Side-chain replacements in a minibinder against PrpE

Our target is PrpE, an asymmetrical bis(5'-nucleosyl)-tetraphosphatase. The site spans helices and neighbouring loops, where lysines and arginines lie alongside aromatic and other nonpolar side chains.

Here is the target: MKIDIIGDVHGCLEELEELLFKLGYQIKNGTYQHSNNRQIVFVGDITDRGPDSIKVIKLVYQLVKEKLAYYIPGNHCNKLYRFFQGNKVMEKHGLETTTAEYRSLSKEKQNNIKHKFIELYERSPLYLHLKNINVIIAHAGIPEHLIGKKDKRTKTFVLYGDITGEFDTTGKPIRRDWAKHYHGDSWIVYGHTPVLEPRVVNHTINIDTGCVFGNKLTAYRFPEKEFVSVASRQPFIAEKFTDFNVSNEH

And here is our starting binder, 68 residues long: QDYSLFGLTPAQAKRLARQALREDPEYLTPSEKRTARRIVRAKRPEDLSFIVESDTDDAIDVFAFLFF

The two are predicted to dock like this:
Amino acid sequence: MKIDIIGDVHGCLEELEELLFKLGYQIKNGTYQHSNNRQIVFVGDITDRGPDSIKVIKLVYQLVKEKLAYYIPGNHCNKLYRFFQGNKVMEKHGLETTTAEYRSLSKEKQNNIKHKFIELYERSPLYLHLKNINVIIAHAGIPEHLIGKKDKRTKTFVLYGDITGEFDTTGKPIRRDWAKHYHGDSWIVYGHTPVLEPRVVNHTINIDTGCVFGNKLTAYRFPEKEFVSVASRQPFIAEKFTDFNVSNEH
Amino acid sequence: QDYSLFGLTPAQAKRLARQALREDPEYLTPSEKRTARRIVRAKRPEDLSFIVESDTDDAIDVFAFLFF
Repeated sequence: MKIDIIGDVHGCLEELEELLFKLGYQIKNGTYQHSNNRQIVFVGDITDRGPDSIKVIKLVYQLVKEKLAYYIPGNHCNKLYRFFQGNKVMEKHGLETTTAEYRSLSKEKQNNIKHKFIELYERSPLYLHLKNINVIIAHAGIPEHLIGKKDKRTKTFVLYGDITGEFDTTGKPIRRDWAKHYHGDSWIVYGHTPVLEPRVVNHTINIDTGCVFGNKLTAYRFPEKEFVSVASRQPFIAEKFTDFNVSNEH
Repeated sequence: QDYSLFGLTPAQAKRLARQALREDPEYLTPSEKRTARRIVRAKRPEDLSFIVESDTDDAIDVFAFLFF
């Protein structure tokens, strides 16, 4: 099984396409294919903040429909799903960029993209366990005791991370460094928390290198076990990144 | 008997449910508001077992409203 796991895209279409070319994918029949039958895995959060969220939805939908990629949901995609279901959601923390793109479309195109996203989201697994290579892909990670479960506790962890229930002085939720306590045998590849460089702790790998925040878009390759990245085209926003060596003692 | 969601204590769950109701009830559906009020009214940890046991994700959506 040959796969390329891609960090949080957040509407960064140009960077995604550049990364796919660098990984050896080619445009064939209107979508990206690899001559070595490689498949793509998206760790979630393909929308919000970046310039081309609607186009990223279209690309990811087509790849998954043709069985060229796997998609798992992130917390941003869950919020967009609730929006498309008619729920009132706060259009903040990046959602406002996706809804602005959506509202700029004709009604016909709005209906088309809405139905594609709903289908993509509803058919996606909560997290992906590739047993033949002993790799788990979960948007915000997954602790050992939740592996194999699909209950509400597992859903909250994989979408939102290891929440303390407390907030910092800026009103942002405080999260634990769950990776330090992971002792499972399966490799966990995840994103959600932007870091400047891919972070390997125990058998966990954070590949969210904050492309939408101006750093880079990173893929991790199996079976090669190597990182491939492309530079972001977005403005750099230092405060969006977590430095676990400075900020966390827990 | 894990009654928690997000790893919250019963006290944290009640405090956050009260906060969700105060912040803007317009962003919660009627079902989510009922769920938040039920959390607030809980007197014992076992009164919160419905959070894990119910068929809906309303409790997840109540707390998710606060965690962005």

Every structure and every change in binding is a computed prediction, unconfirmed by measurement. At each step we compare a variant with the current lead, the best design so far.

We begin in the binder's fourth helix with F65→L, where the phenylalanine rests against the target's M90. In the prediction, this renders the binder stickier toward the target, so it becomes the current lead. Leucine only grazes M90, and the binder's D2 loses its salt bridge to target R153. The contacts don't explain the gain.

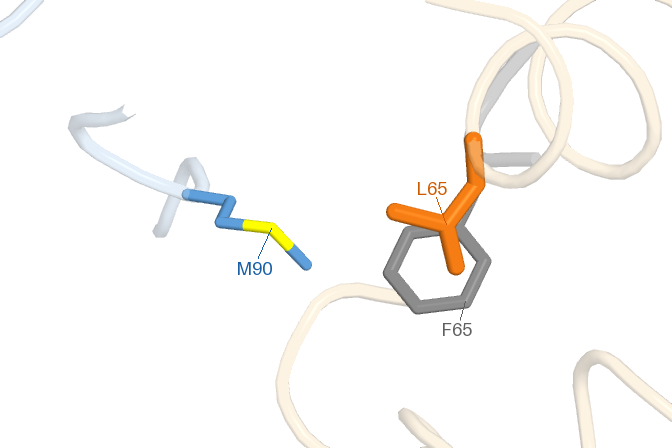
F65→L beside target M90, with the old side chain gray, the new one orange and the target's residues blue. Throughout, dashed lines are the polar contacts of just the one model drawn; the discussion ignores those that don't recur across predictions.

Next door, A64→I replaces an alanine lying against the target's Y160. Our model estimates that this diminishes binding. Isoleucine still meets Y160, but the binder's F6 loses touch with target I163. Perhaps the branched side chain needs more room than there is.

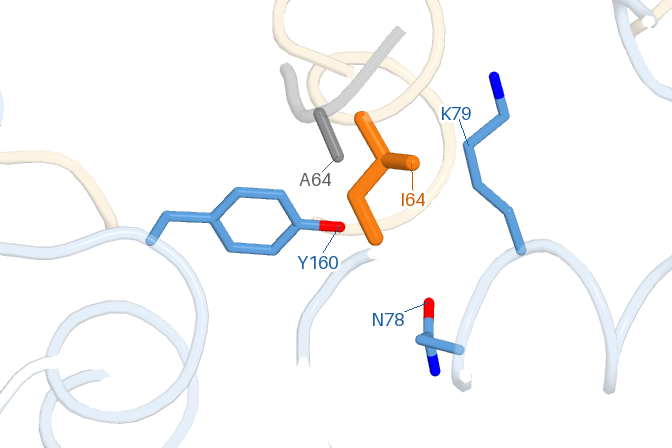
A64→I with target N78, K79 and Y160.

D2→E lengthens an acidic loop residue that now only brushes the target's R153. Predicted affinity turns out far lower. The binder can no longer be placed reliably, and so faint an original contact doesn't explain so large a loss.

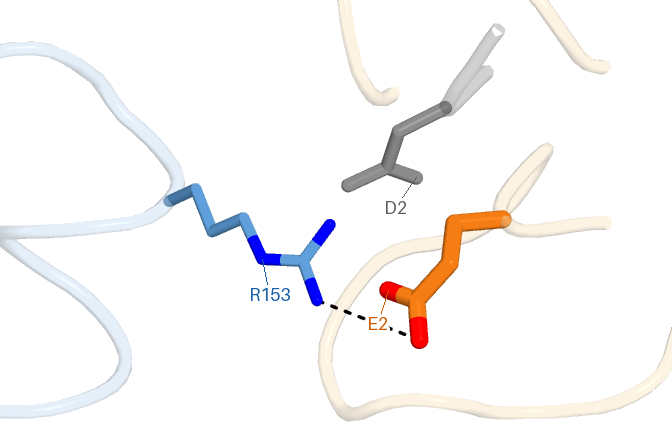
D2→E beside target R153.

S54→D changes a loop serine whose backbone hydrogen-bonds to the target's K152. For this variant, we'd expect binding on par with the current lead's, and serine stays. Aspartate keeps the backbone bond and adds a salt bridge to K152, which may only repay the cost of drawing the charges out of water.

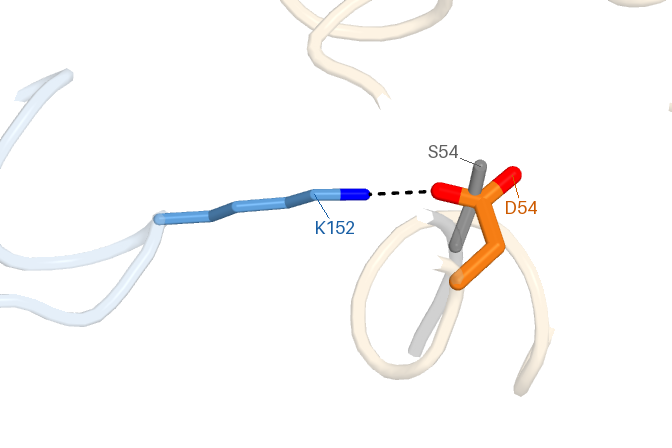
S54→D beside target K152.

Now a pair, I60→D/F68→T. The isoleucine, in the fourth helix, sits against target K152, K155 and T156, while the terminal phenylalanine meets target Y160 and H192. As modelled, the pair renders the binder far less sticky. No dependable arrangement of the complex emerges. Lost nonpolar packing is a plausible cause, though we can't apportion the blame.

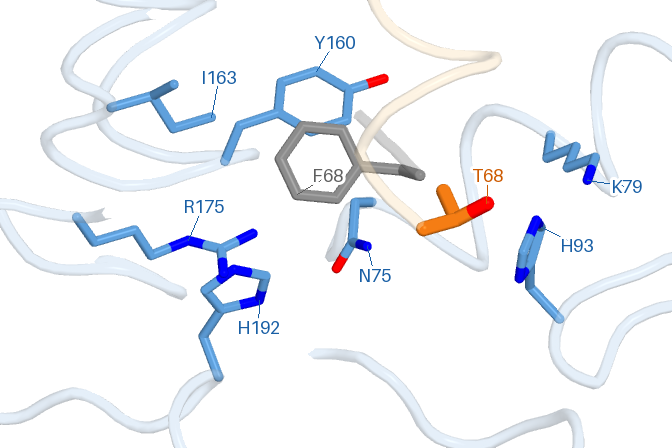
F68→T amid target residues including H93, Y160 and H192.

In V52→N/D61→N, the third-helix valine just grazes target K152, and the fourth-helix aspartate forms a salt bridge with target R82. Our model estimates that the pair boosts binding, and we carry both forward. N52 makes no lasting contact, while N61 lies against R82 without the charge pairing. Among other shifts, the binder's D2 regains its bridge to target R153, and its F68 trades target Y160 for H93. Neither replacement can claim the credit alone.

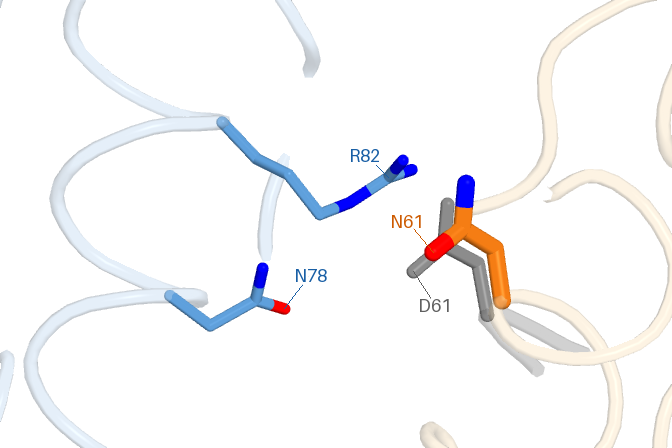
D61→N with target N78 and R82.

E32→Q takes us to the second helix, where the glutamate makes a salt bridge with the target's R82. Computed affinity turns out far lower, and the binder has no trustworthy placement. Glutamine is nearly the same size but neutral, which suggests that the charge is what matters here.

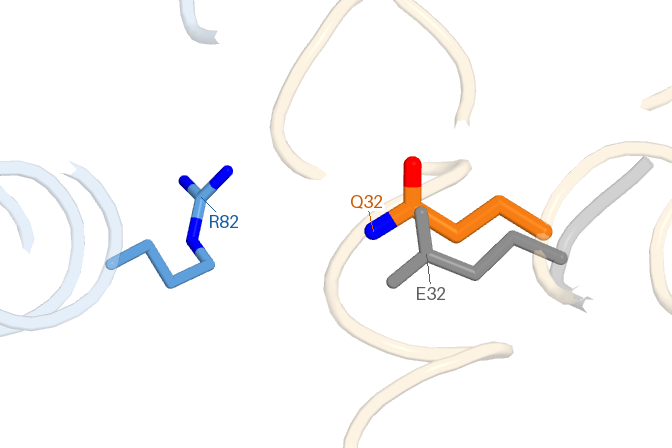
E32→Q beside target R82.

With S54→Q we return to the serine whose backbone holds target K152. We'd expect binding to match the current lead's, so we again keep serine. The backbone bond persists, as it does with aspartate, which probably explains why the three side chains fare alike.

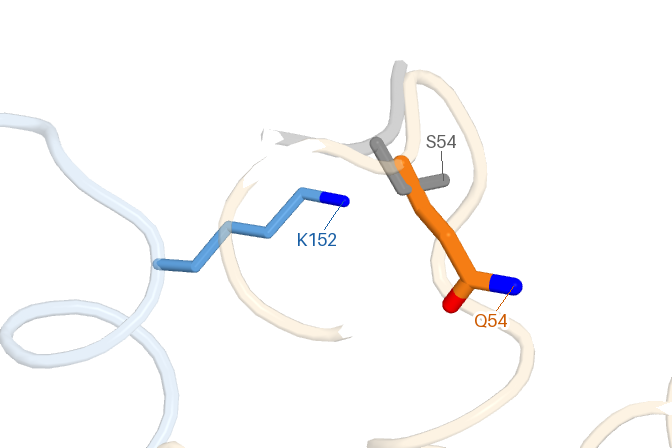
S54→Q beside target K152.

G7→M gives a side chain to a loop glycine that scarcely reaches the target's R153. In the calculation, this leaves the binder less sticky. Methionine does settle against R153, but the binder's L5 loses its backbone bond to target T156, and its F68 leaves target H93 and P173 for Y160. The new contact may come at the price of disturbing others.

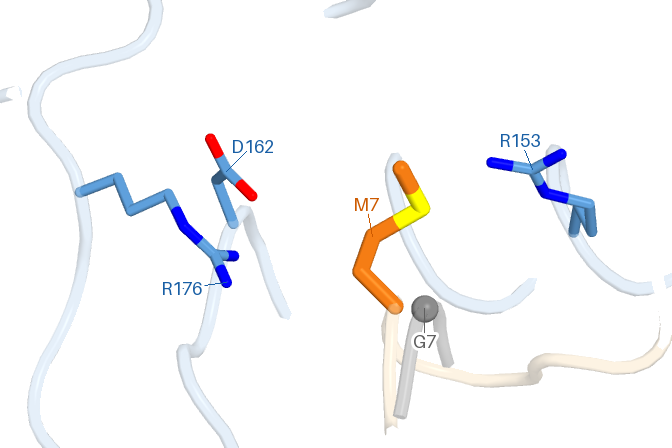
G7→M with target R153, D162 and R176.

In the first helix, Q12→L replaces a glutamine that hydrogen-bonds to the target's E166 and the backbone of its T164. Our model estimates that binding diminishes. Leucine lies against target G165 and E166, but its side chain cannot form hydrogen bonds, and packing is apparently a poor substitute.

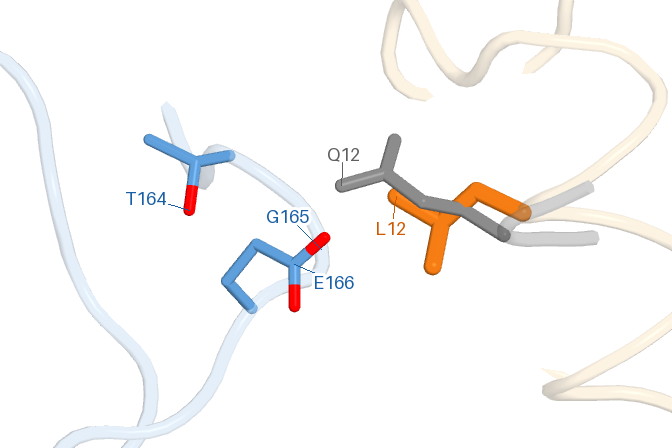
Q12→L with target T164, G165 and E166.

N61→G removes the fourth-helix side chain resting on the target's R82. Affinity comes out far lower in the prediction. Glycine hardly reaches R82, and the binder's D2 and L5 lose their bonds to target R153 and T156, respectively. Both aspartate and asparagine cover R82, so lost packing is a likely cause, and glycine may also loosen the helix.

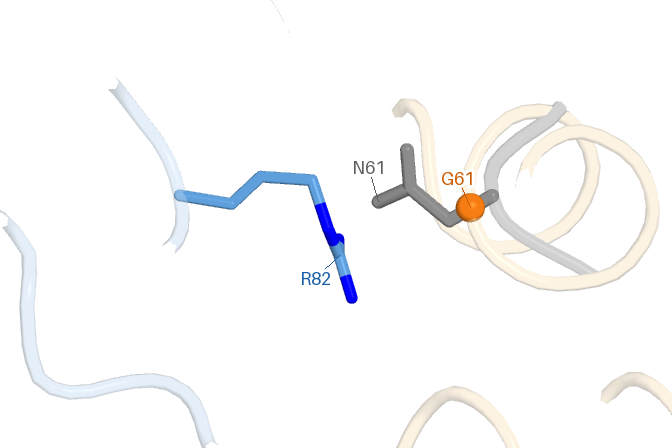
N61→G beside target R82.

Further along that helix, L66→F changes a leucine in glancing contact with target F167 and P173. We'd expect this variant to bind more strongly than the current lead, and it takes over. The new ring sits against F167, so it plausibly fills a gap that leucine leaves open.

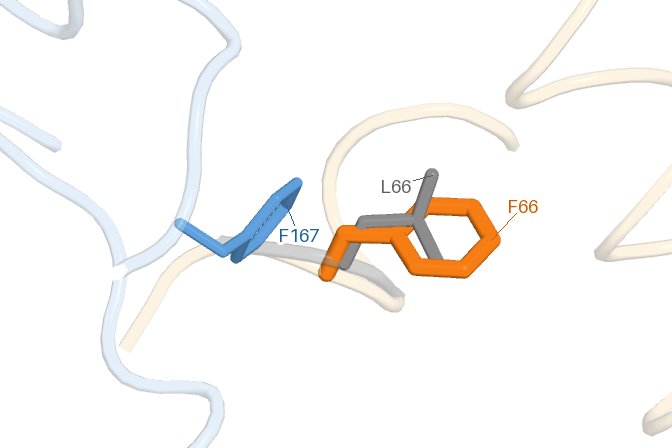
L66→F beside target F167.

F67→V alters the adjoining loop residue, which nestles among the target's Y160, I163, F167 and P173. This replacement is predicted to make the binder less sticky. Valine keeps Y160 and I163 but loses F167 and P173, presumably because it is too short to span this nonpolar patch.

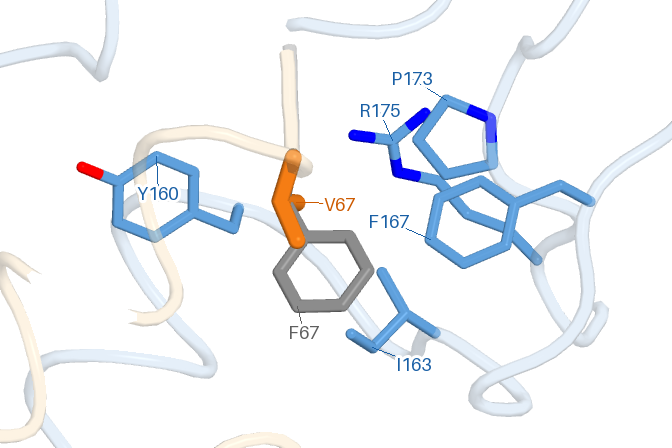
F67→V with target Y160, I163, F167, P173 and R175.

T29→N changes a loop threonine that lightly touches the target's N87. Our model estimates essentially no change in binding, and threonine stays. Asparagine gains a hydrogen bond to N87, while the binder's D24 loses contact with target M90. The two effects may cancel.

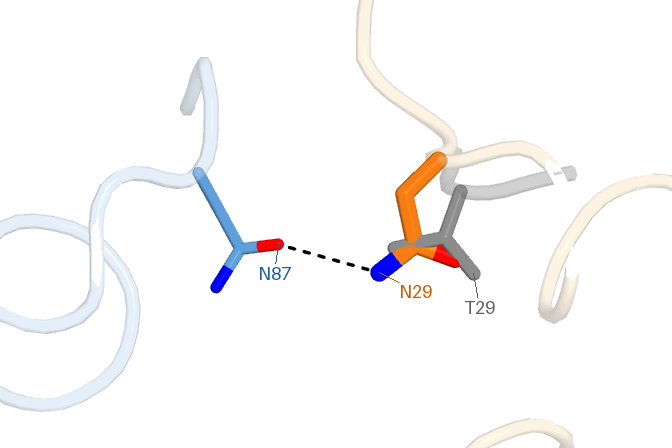
T29→N beside target N87.

T56→D replaces another loop residue whose backbone bonds to target K152. Predicted affinity turns out about the same, so the current lead stands. The backbone bond survives, and the binder's I51 and S54 add hydrogen bonds to K152 without evident benefit. As at position 54, the main chain seems to do the work.

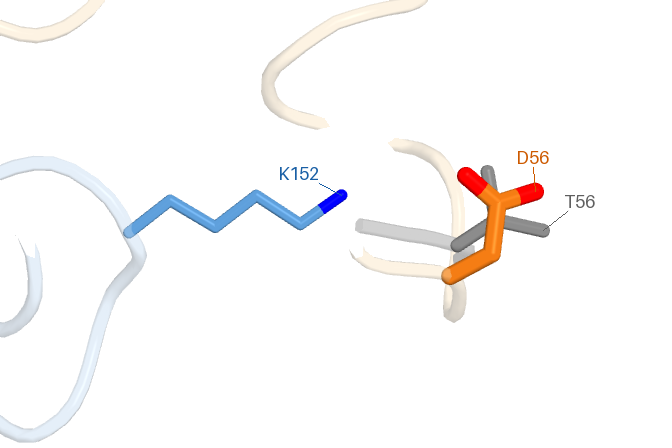
T56→D beside target K152.

The best design overall therefore carries V52→N/D61→N/F65→L/L66→F. It is predicted to bind far better than the start, and its interface is modelled with confidence.

Here is its sequence: QDYSLFGLTPAQAKRLARQALREDPEYLTPSEKRTARRIVRAKRPEDLSFINESDTDDAINVFALFFF

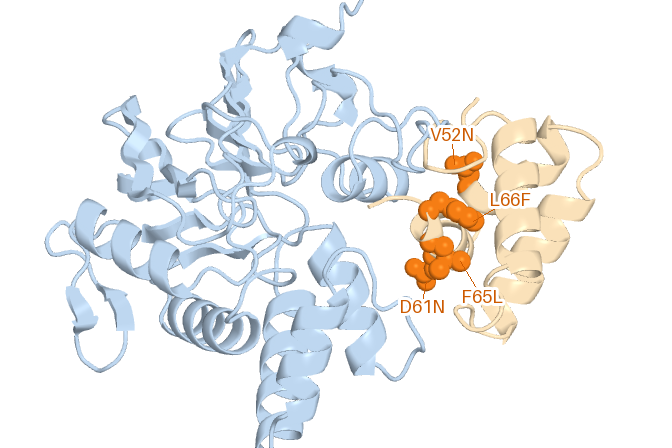
The whole final complex, with the target pale blue, the binder pale orange and side chains that differ from the start as orange spheres.

So what does this target want from a binder? On its nonpolar patch, the predictions favor aromatic rings at binder positions 66 and 67, the first meeting target F167 and the second spanning Y160, I163, F167 and P173. Nearby on the binder they prefer less bulk, with alanine at 64 and leucine at 65. They also favor keeping the binder's I60 and F68, though these are tested only together.

Around the target's R82, they favor an acid at binder position 32 and a side chain that packs at 61, where asparagine does best in company with N52. The binder's Q12 supplies hydrogen bonds to target T164 and E166, and the binder's opening loop fares best with D2 and G7. Positions 54 and 56 hold target K152 through their backbones and tolerate the polar replacements tried.

The predictions argue against neutralizing binder position 32, lengthening 2, putting glycine at 61, shrinking 67, crowding 7 or 64, and making 12 nonpolar. And an added salt bridge or hydrogen bond, however appealing, need not improve predicted binding.